The target was PHIKZ186, with this sequence: MSIETTKKFIETHNLNEKVSMSDAGVFEIPDGLFEEVVLQPAGVTAEQYAQVHEGAGQLAAAVSYVFAEKAAPYMKENESIAELGYSYNAGGATVSGIIDRSGALVTVVDTKYKSSAMTDVVESVASFFEDVNS

The starting binder was a nanobody, numbered sequentially along its chain: EVQLVESGGGLVQPGGSLRLSCAASGRTSDILLMGWFRQAPGQEREFVALISWSGRFTDYSDSAKGRFTISRDNAKNTVYLQMNSLKPEDTGVYFCAAATRADNYFSYWGQGTQVTVSS

Predicted starting complex, target first:
Amino acid sequence: MSIETTKKFIETHNLNEKVSMSDAGVFEIPDGLFEEVVLQPAGVTAEQYAQVHEGAGQLAAAVSYVFAEKAAPYMKENESIAELGYSYNAGGATVSGIIDRSGALVTVVDTKYKSSAMTDVVESVASFFEDVNS
Amino acid sequence: EVQLVESGGGLVQPGGSLRLSCAASGRTSDILLMGWFRQAPGQEREFVALISWSGRFTDYSDSAKGRFTISRDNAKNTVYLQMNSLKPEDTGVYFCAAATRADNYFSYWGQGTQVTVSS
Repeated sequence: MSIETTKKFIETHNLNEKVSMSDAGVFEIPDGLFEEVVLQPAGVTAEQYAQVHEGAGQLAAAVSYVFAEKAAPYMKENESIAELGYSYNAGGATVSGIIDRSGALVTVVDTKYKSSAMTDVVESVASFFEDVNS
Repeated sequence: EVQLVESGGGLVQPGGSLRLSCAASGRTSDILLMGWFRQAPGQEREFVALISWSGRFTDYSDSAKGRFTISRDNAKNTVYLQMNSLKPEDTGVYFCAAATRADNYFSYWGQGTQVTVSS
């Protein structure tokens, strides 16, 4: 049920169309995504990050989900790749994530705070990787 | 468990260079990601750089790009941060951190090494 919140967030913000995995294995995230999706709707600046912590967590979870979904087929076709990563700027802070061939996802998103959305994504995305090493 | 020990901090003039080291020990086979963070007095700890355990993926904060390079030595379970063109605003305690397959965030931290950039 809580993964459905992340899927709705992806649909609401058209993230499947805004972010992509390149042929070279670079996960491309447009400049200004955090500003567009988190800051502008909240009407705040990046200096007020504590006031947008939930939105920042939701975006990080959503990006990680789309990343994992696109990383799995890429890694299946590219057997020598041990892991893939992504990063984007969130108001001067960097959000990054790494996923390995088993679907184990690790992120750098305000590492002092866990998000229930990110926890659900971490638990869900391993299923994308069931046949990556076949 | 994973243990991390930083070294290489010190006092340097603006424009100078330092190389930080982070030696990992313990259950290092579970590590997916290592990184460097820094904290200036009165400030929140901030991300500087990260490297995947294989070494294939790296990333940097905006302030580090073009000046800092993260690297690793597979034989020594050691990660390095080469810091060039240092500025007074780079002053702070630099922490090494590691994330494992069991966690979705950095759960292991070193004690930190002081970097001071001043004339």

Every structure and outcome described here reflects a computer model's picture of the interface, and none was measured in a laboratory.

The first variant changed the binder's leucine 33 to valine, in the CDR1 loop, where the leucine had rested against the target's Ile98. It came out ahead of the starting design in the prediction and became the template, the design on which further replacements were made. Val33 still touched Ile98 and also reached the target's Val106, while the binder's Leu32 and Arg56 picked up contacts with the target's Ile98 and Ile81, respectively. The shorter side chain may have let the loop settle closer to these hydrophobic residues.

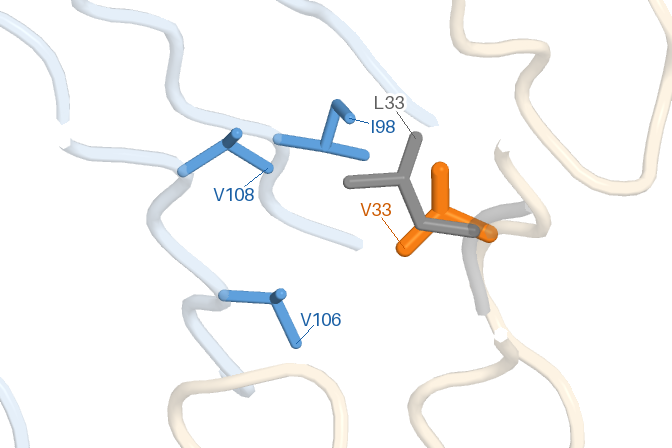
Leucine 33 to valine beside the target's Ile98, Val106 and Val108, with the old side chain in gray, the new one in orange and target residues in blue. These views use one predicted model apiece and draw its polar contacts as dashes; the discussion ignores those that don't recur across predictions.

In CDR2, leucine 50 to glutamate replaced a side chain that lay against the target's Val108. This variant fell far behind the template, and the prediction could not place it on the target with confidence. A likely reason is that a carboxylate is costly to remove from water, and a valine surface offers nothing in compensation.

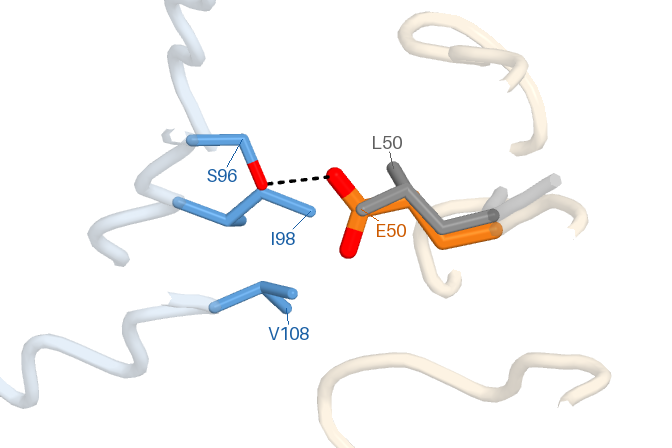
Leucine 50 to glutamate, with the target's Ser96, Ile98 and Val108.

The next variant combined aspartate 59 to leucine in CDR2 with alanine 99 to phenylalanine in CDR3. Asp59 had hydrogen-bonded to the target's Ser87 and Ser96, and Ala99 had touched its Val106. The pair came out far behind, with no reliable arrangement of the complex. Lost hydrogen bonds or crowding by the phenyl ring could have been responsible, but the two effects could not be separated.

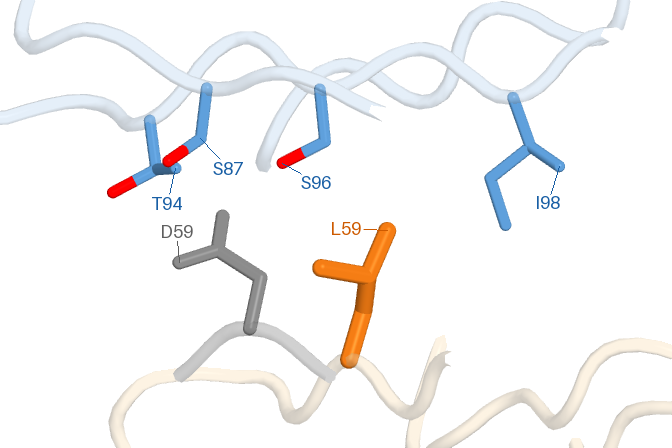
Aspartate 59 to leucine, with the target's Ser87, Thr94, Ser96 and Ile98.

Aspartate 59 to threonine was then tried alone, again removing the carboxylate that bridged the target's Ser87 and Ser96. The prediction put this variant ahead, so the template now carried Val33 and Thr59. The threonine gave up the bond to Ser96 but both hydrogen-bonded to Ser87 and nestled against it. A compact, neutral side chain may have suited this uncharged patch of strand better than a charged one.

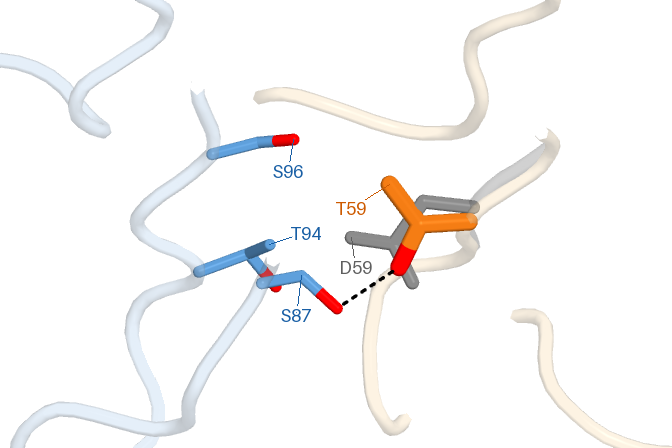
Aspartate 59 to threonine, with the target's Ser87, Thr94 and Ser96.

In CDR3, asparagine 104 to proline altered a residue that had made a main-chain hydrogen bond with the target's Thr107 and touched its Val122. The result was about level with the template, which was retained. Pro104 lost those contacts and lay against the target's Ala104 instead. The binder's Leu32 traded the target's Ile98 for that same alanine, and the binder's Phe106 reached the target's Val106. Proline restricts the backbone and lacks an amide hydrogen, so it plausibly disrupted the pairing, with the new nonpolar contacts making up the difference.

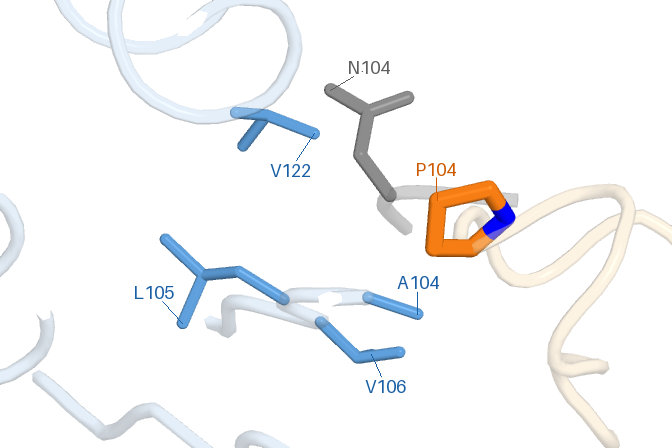
Asparagine 104 to proline, with the target's Ala104, Leu105, Val106 and Val122.

Leucine 32 to threonine shortened a CDR1 side chain that had spanned the target's Ile98, Asp100 and Val106. This replacement left the variant far behind in the prediction. Thr32 reached only Val106. Elsewhere the binder's Arg56 left the target's Ile81, although its Tyr105 gained contact with the target's Lys114. Threonine was probably too short and polar to cover the surface that leucine had covered.

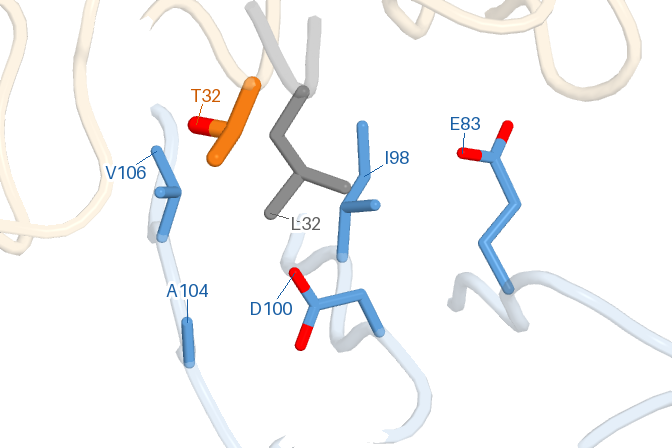
Leucine 32 to threonine, with the target's Glu83, Ile98, Asp100, Ala104 and Val106.

Another variant paired threonine 59 to aspartate with asparagine 104 to tyrosine. Thr59 had bonded to the target's Ser87, while Asn104 had met its Thr107 and Val122. Together they came out far behind. Asp59 bonded to both Ser87 and Ser96 again, and Tyr104 kept the asparagine's partners while adding a hydrogen bond to the target's Thr119. However, the binder's Leu32 and Leo50 both came away from the target's Ile98, and Arg56 from its Ile81. Aspartate had already fared worse than threonine and may explain part of the decline, but the tyrosine's share remained unknown.

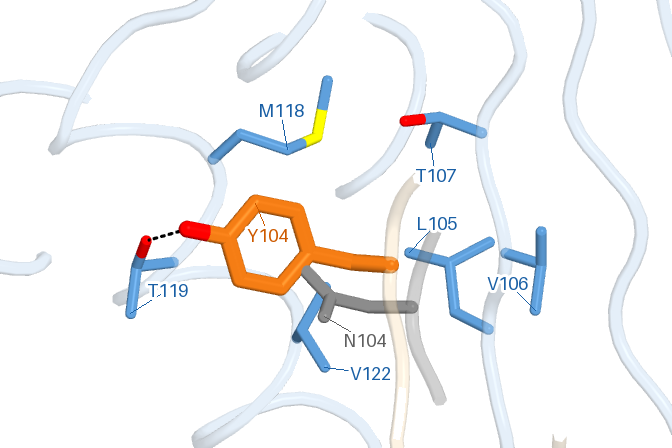
Asparagine 104 to tyrosine, with target residues including Thr107, Met118, Thr119 and Val122.

Alanine 99 to methionine lengthened the small CDR3 side chain that sat against the target's Val106. The prediction placed it far behind the template. Met99 touched that same valine and found no new partner, while the binder's Leu32 and Leu50 lost the target's Ile98 and Arg56 lost its Ile81. The extra bulk may have propped the surfaces apart, which would also fit the earlier variant containing phenylalanine here.

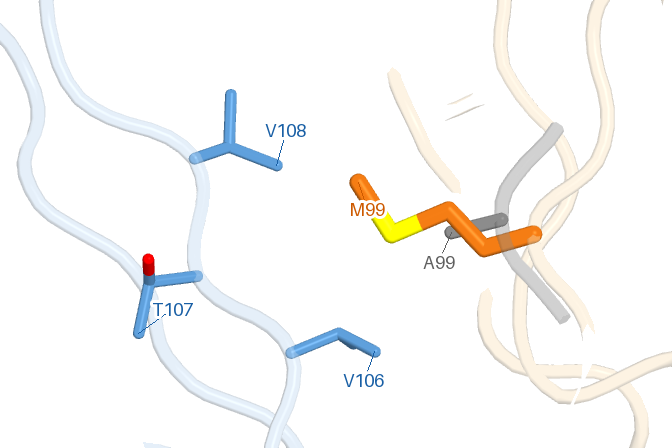
Alanine 99 to methionine, with the target's Val106, Thr107 and Val108.

In CDR2, serine 52 to lysine replaced a residue that lay against the target's Glu83 and hydrogen-bonded to it. The variant trailed by a wide margin, and its position on the target was too uncertain for contacts to be read. Although lysine complements glutamate in charge, its long side chain probably could not fit where a small hydroxyl had been bonding at close range.

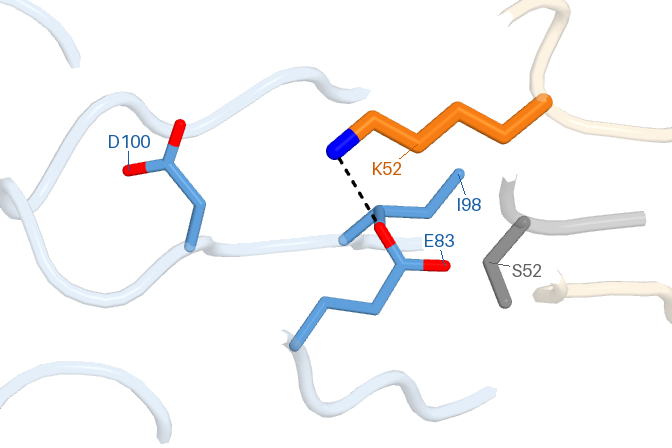
Serine 52 to lysine, with the target's Glu83, Ile98 and Asp100.

Valine 33 to leucine put the original CDR1 residue back where valine had been touching the target's Ile98 and Val106. It came out far behind. Leu33 held only Ile98, and the binder's Leu32 and Leu50 both lost contact with that residue. This agreed with the first variant and suggested that valine mattered partly because it left room for its neighbours to reach the target.

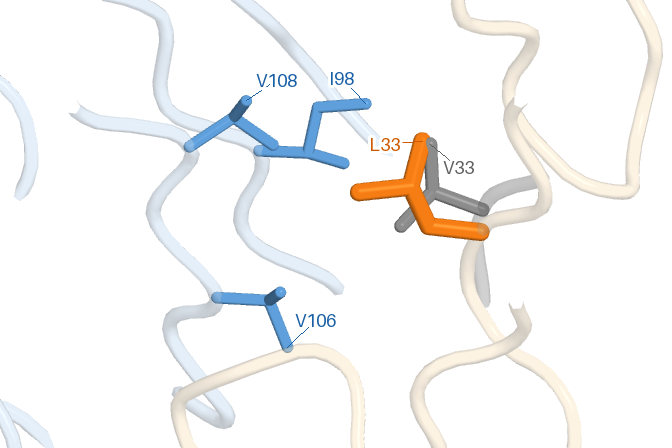
Valine 33 to leucine, with the target's Ile98, Val106 and Val108.

Serine 54 to asparagine changed a CDR2 residue that had hydrogen-bonded to the target's Glu83 through both backbone and side chain. This variant finished behind the template in the prediction. Asn54 still touched Glu83 but no longer bonded to it. The binder's Leu32 also shifted from the target's Ile98 to its Ala104, and Arg56 lost the target's Ile81. Asparagine can donate hydrogen bonds, but its longer reach apparently did not match the geometry here.

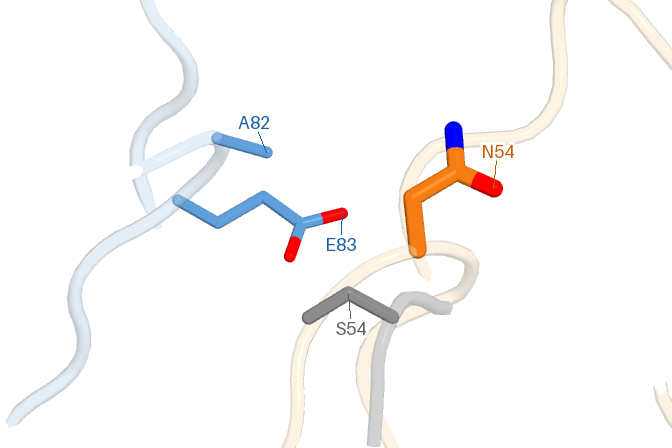
Serine 54 to asparagine, with the target's Ala82 and Glu83.

Leucine 32 to phenylalanine and serine 52 to methionine were made together. The leucine had covered the target's Ile98, Asp100 and Val106, and the serine had bonded to its Glu83. The variant dropped far behind and yielded no trustworthy complex. Both replacements added bulk, and methionine also removed a hydroxyl, so crowding or the lost bond could have contributed. Neither replacement could be blamed individually.

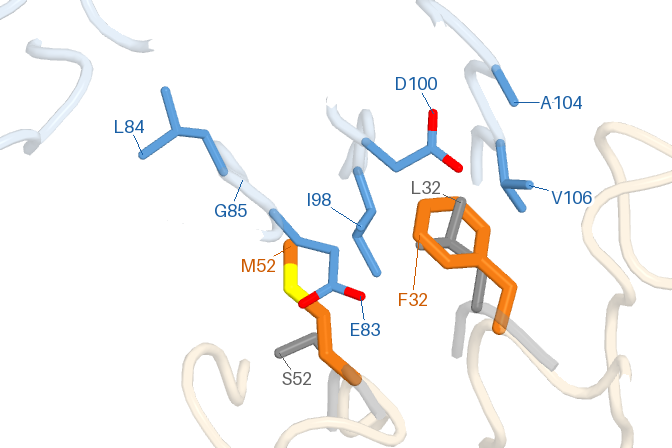
Leucine 32 to phenylalanine and serine 52 to methionine, with target residues including Glu83, Ile98, Asp100 and Val106.

In CDR3, arginine 101 to tryptophan exchanged a side chain that had formed a salt bridge with the target's Asp100 and leaned on its Ala104. The prediction left this variant far behind, without a dependable placement on the target. Tryptophan cannot supply the positive charge, and its rigid rings may also have fitted poorly where the flexible arginine had lain.

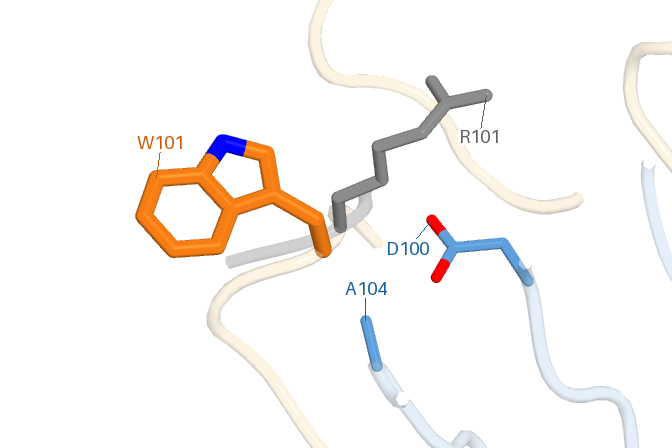
Arginine 101 to tryptophan, with the target's Asp100 and Ala104.

Threonine 59 to valine swapped a hydroxyl for a methyl group in the CDR2 residue that touched and hydrogen-bonded to the target's Ser87. The two designs came out roughly even, and the template kept threonine. Val59 stayed against Ser87 without the bond, and the binder's Tyr105 gained contact with the target's Lys114. Because valine and threonine have nearly the same shape, the tie suggested that a compact, uncharged side chain mattered more here than the hydrogen bond.

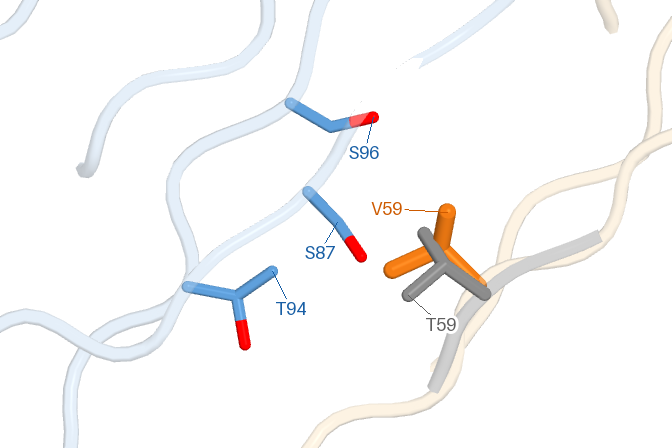
Threonine 59 to valine, with the target's Ser87, Thr94 and Ser96.

Arginine 56 to tryptophan in CDR2 was combined with asparagine 104 to threonine in CDR3. Arg56 had touched the target's Ile81, while Asn104 had paired with the backbone of its Thr107 and rested on its Val122. This variant came out ahead and became the template. Trp56 spread across the target's Ser80, Ile81 and Ala82, and Thr104 kept the asparagine's contacts while adding a further hydrogen bond to Thr107. The binder's Leu32 also gained the target's Ala104, and its Tyr105 met the target's Val109 and Lys114. Broader coverage of the target loop and firmer pairing along the strand were both plausible reasons, but neither replacement was tested alone.

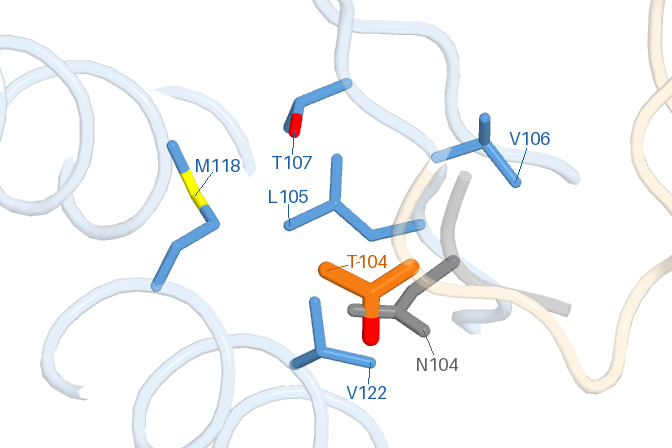
Asparagine 104 to threonine, with the target's Leu105, Val106, Thr107, Met118 and Val122.

That variant, carrying Val33, Trp56, Thr59 and Thr104, was the best overall. It stood far ahead of the starting design, with a confidently predicted interface.

Its sequence was: EVQLVESGGGLVQPGGSLRLSCAASGRTSDILVMGWFRQAPGQEREFVALISWSGWFTTYSDSAKGRFTISRDNAKNTVYLQMNSLKPEDTGVYFCAAATRADTYFSYWGQGTQVTVSS

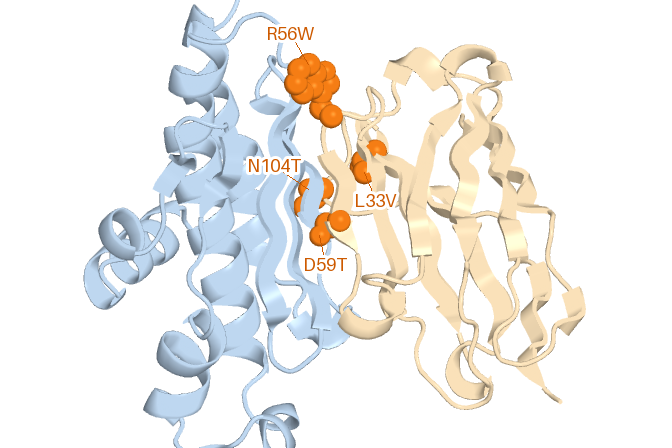
The whole final complex, with the target in pale blue, the binder in pale orange and the side chains that differ from the start as orange spheres.

Taken together, the predictions favored a binder that covered the target's Ile98, Val106 and Val108 with nonpolar side chains of closely matched size: leucine at 32 and 50, the shorter valine at 33 and a small alanine at 99. The binder's Phe47, Phe57 and Phe106 also lay on this surface but were never varied. Around it, the favored polar partners were small serines at 52 and 54 for the target's Glu83, and a positive arginine at 101 for its Asp100. Binder position 59 did best with a compact, neutral threonine or valine. Tryptophan at 56, over the target's Ile81 loop, and threonine at 104, beside its Thr107, were favored as a pair.

The predictions argued against a charge at binder position 50, a short polar residue at 32, extra bulk at 33 or 99, longer side chains facing the target's Glu83, and giving up the salt bridge to its Asp100.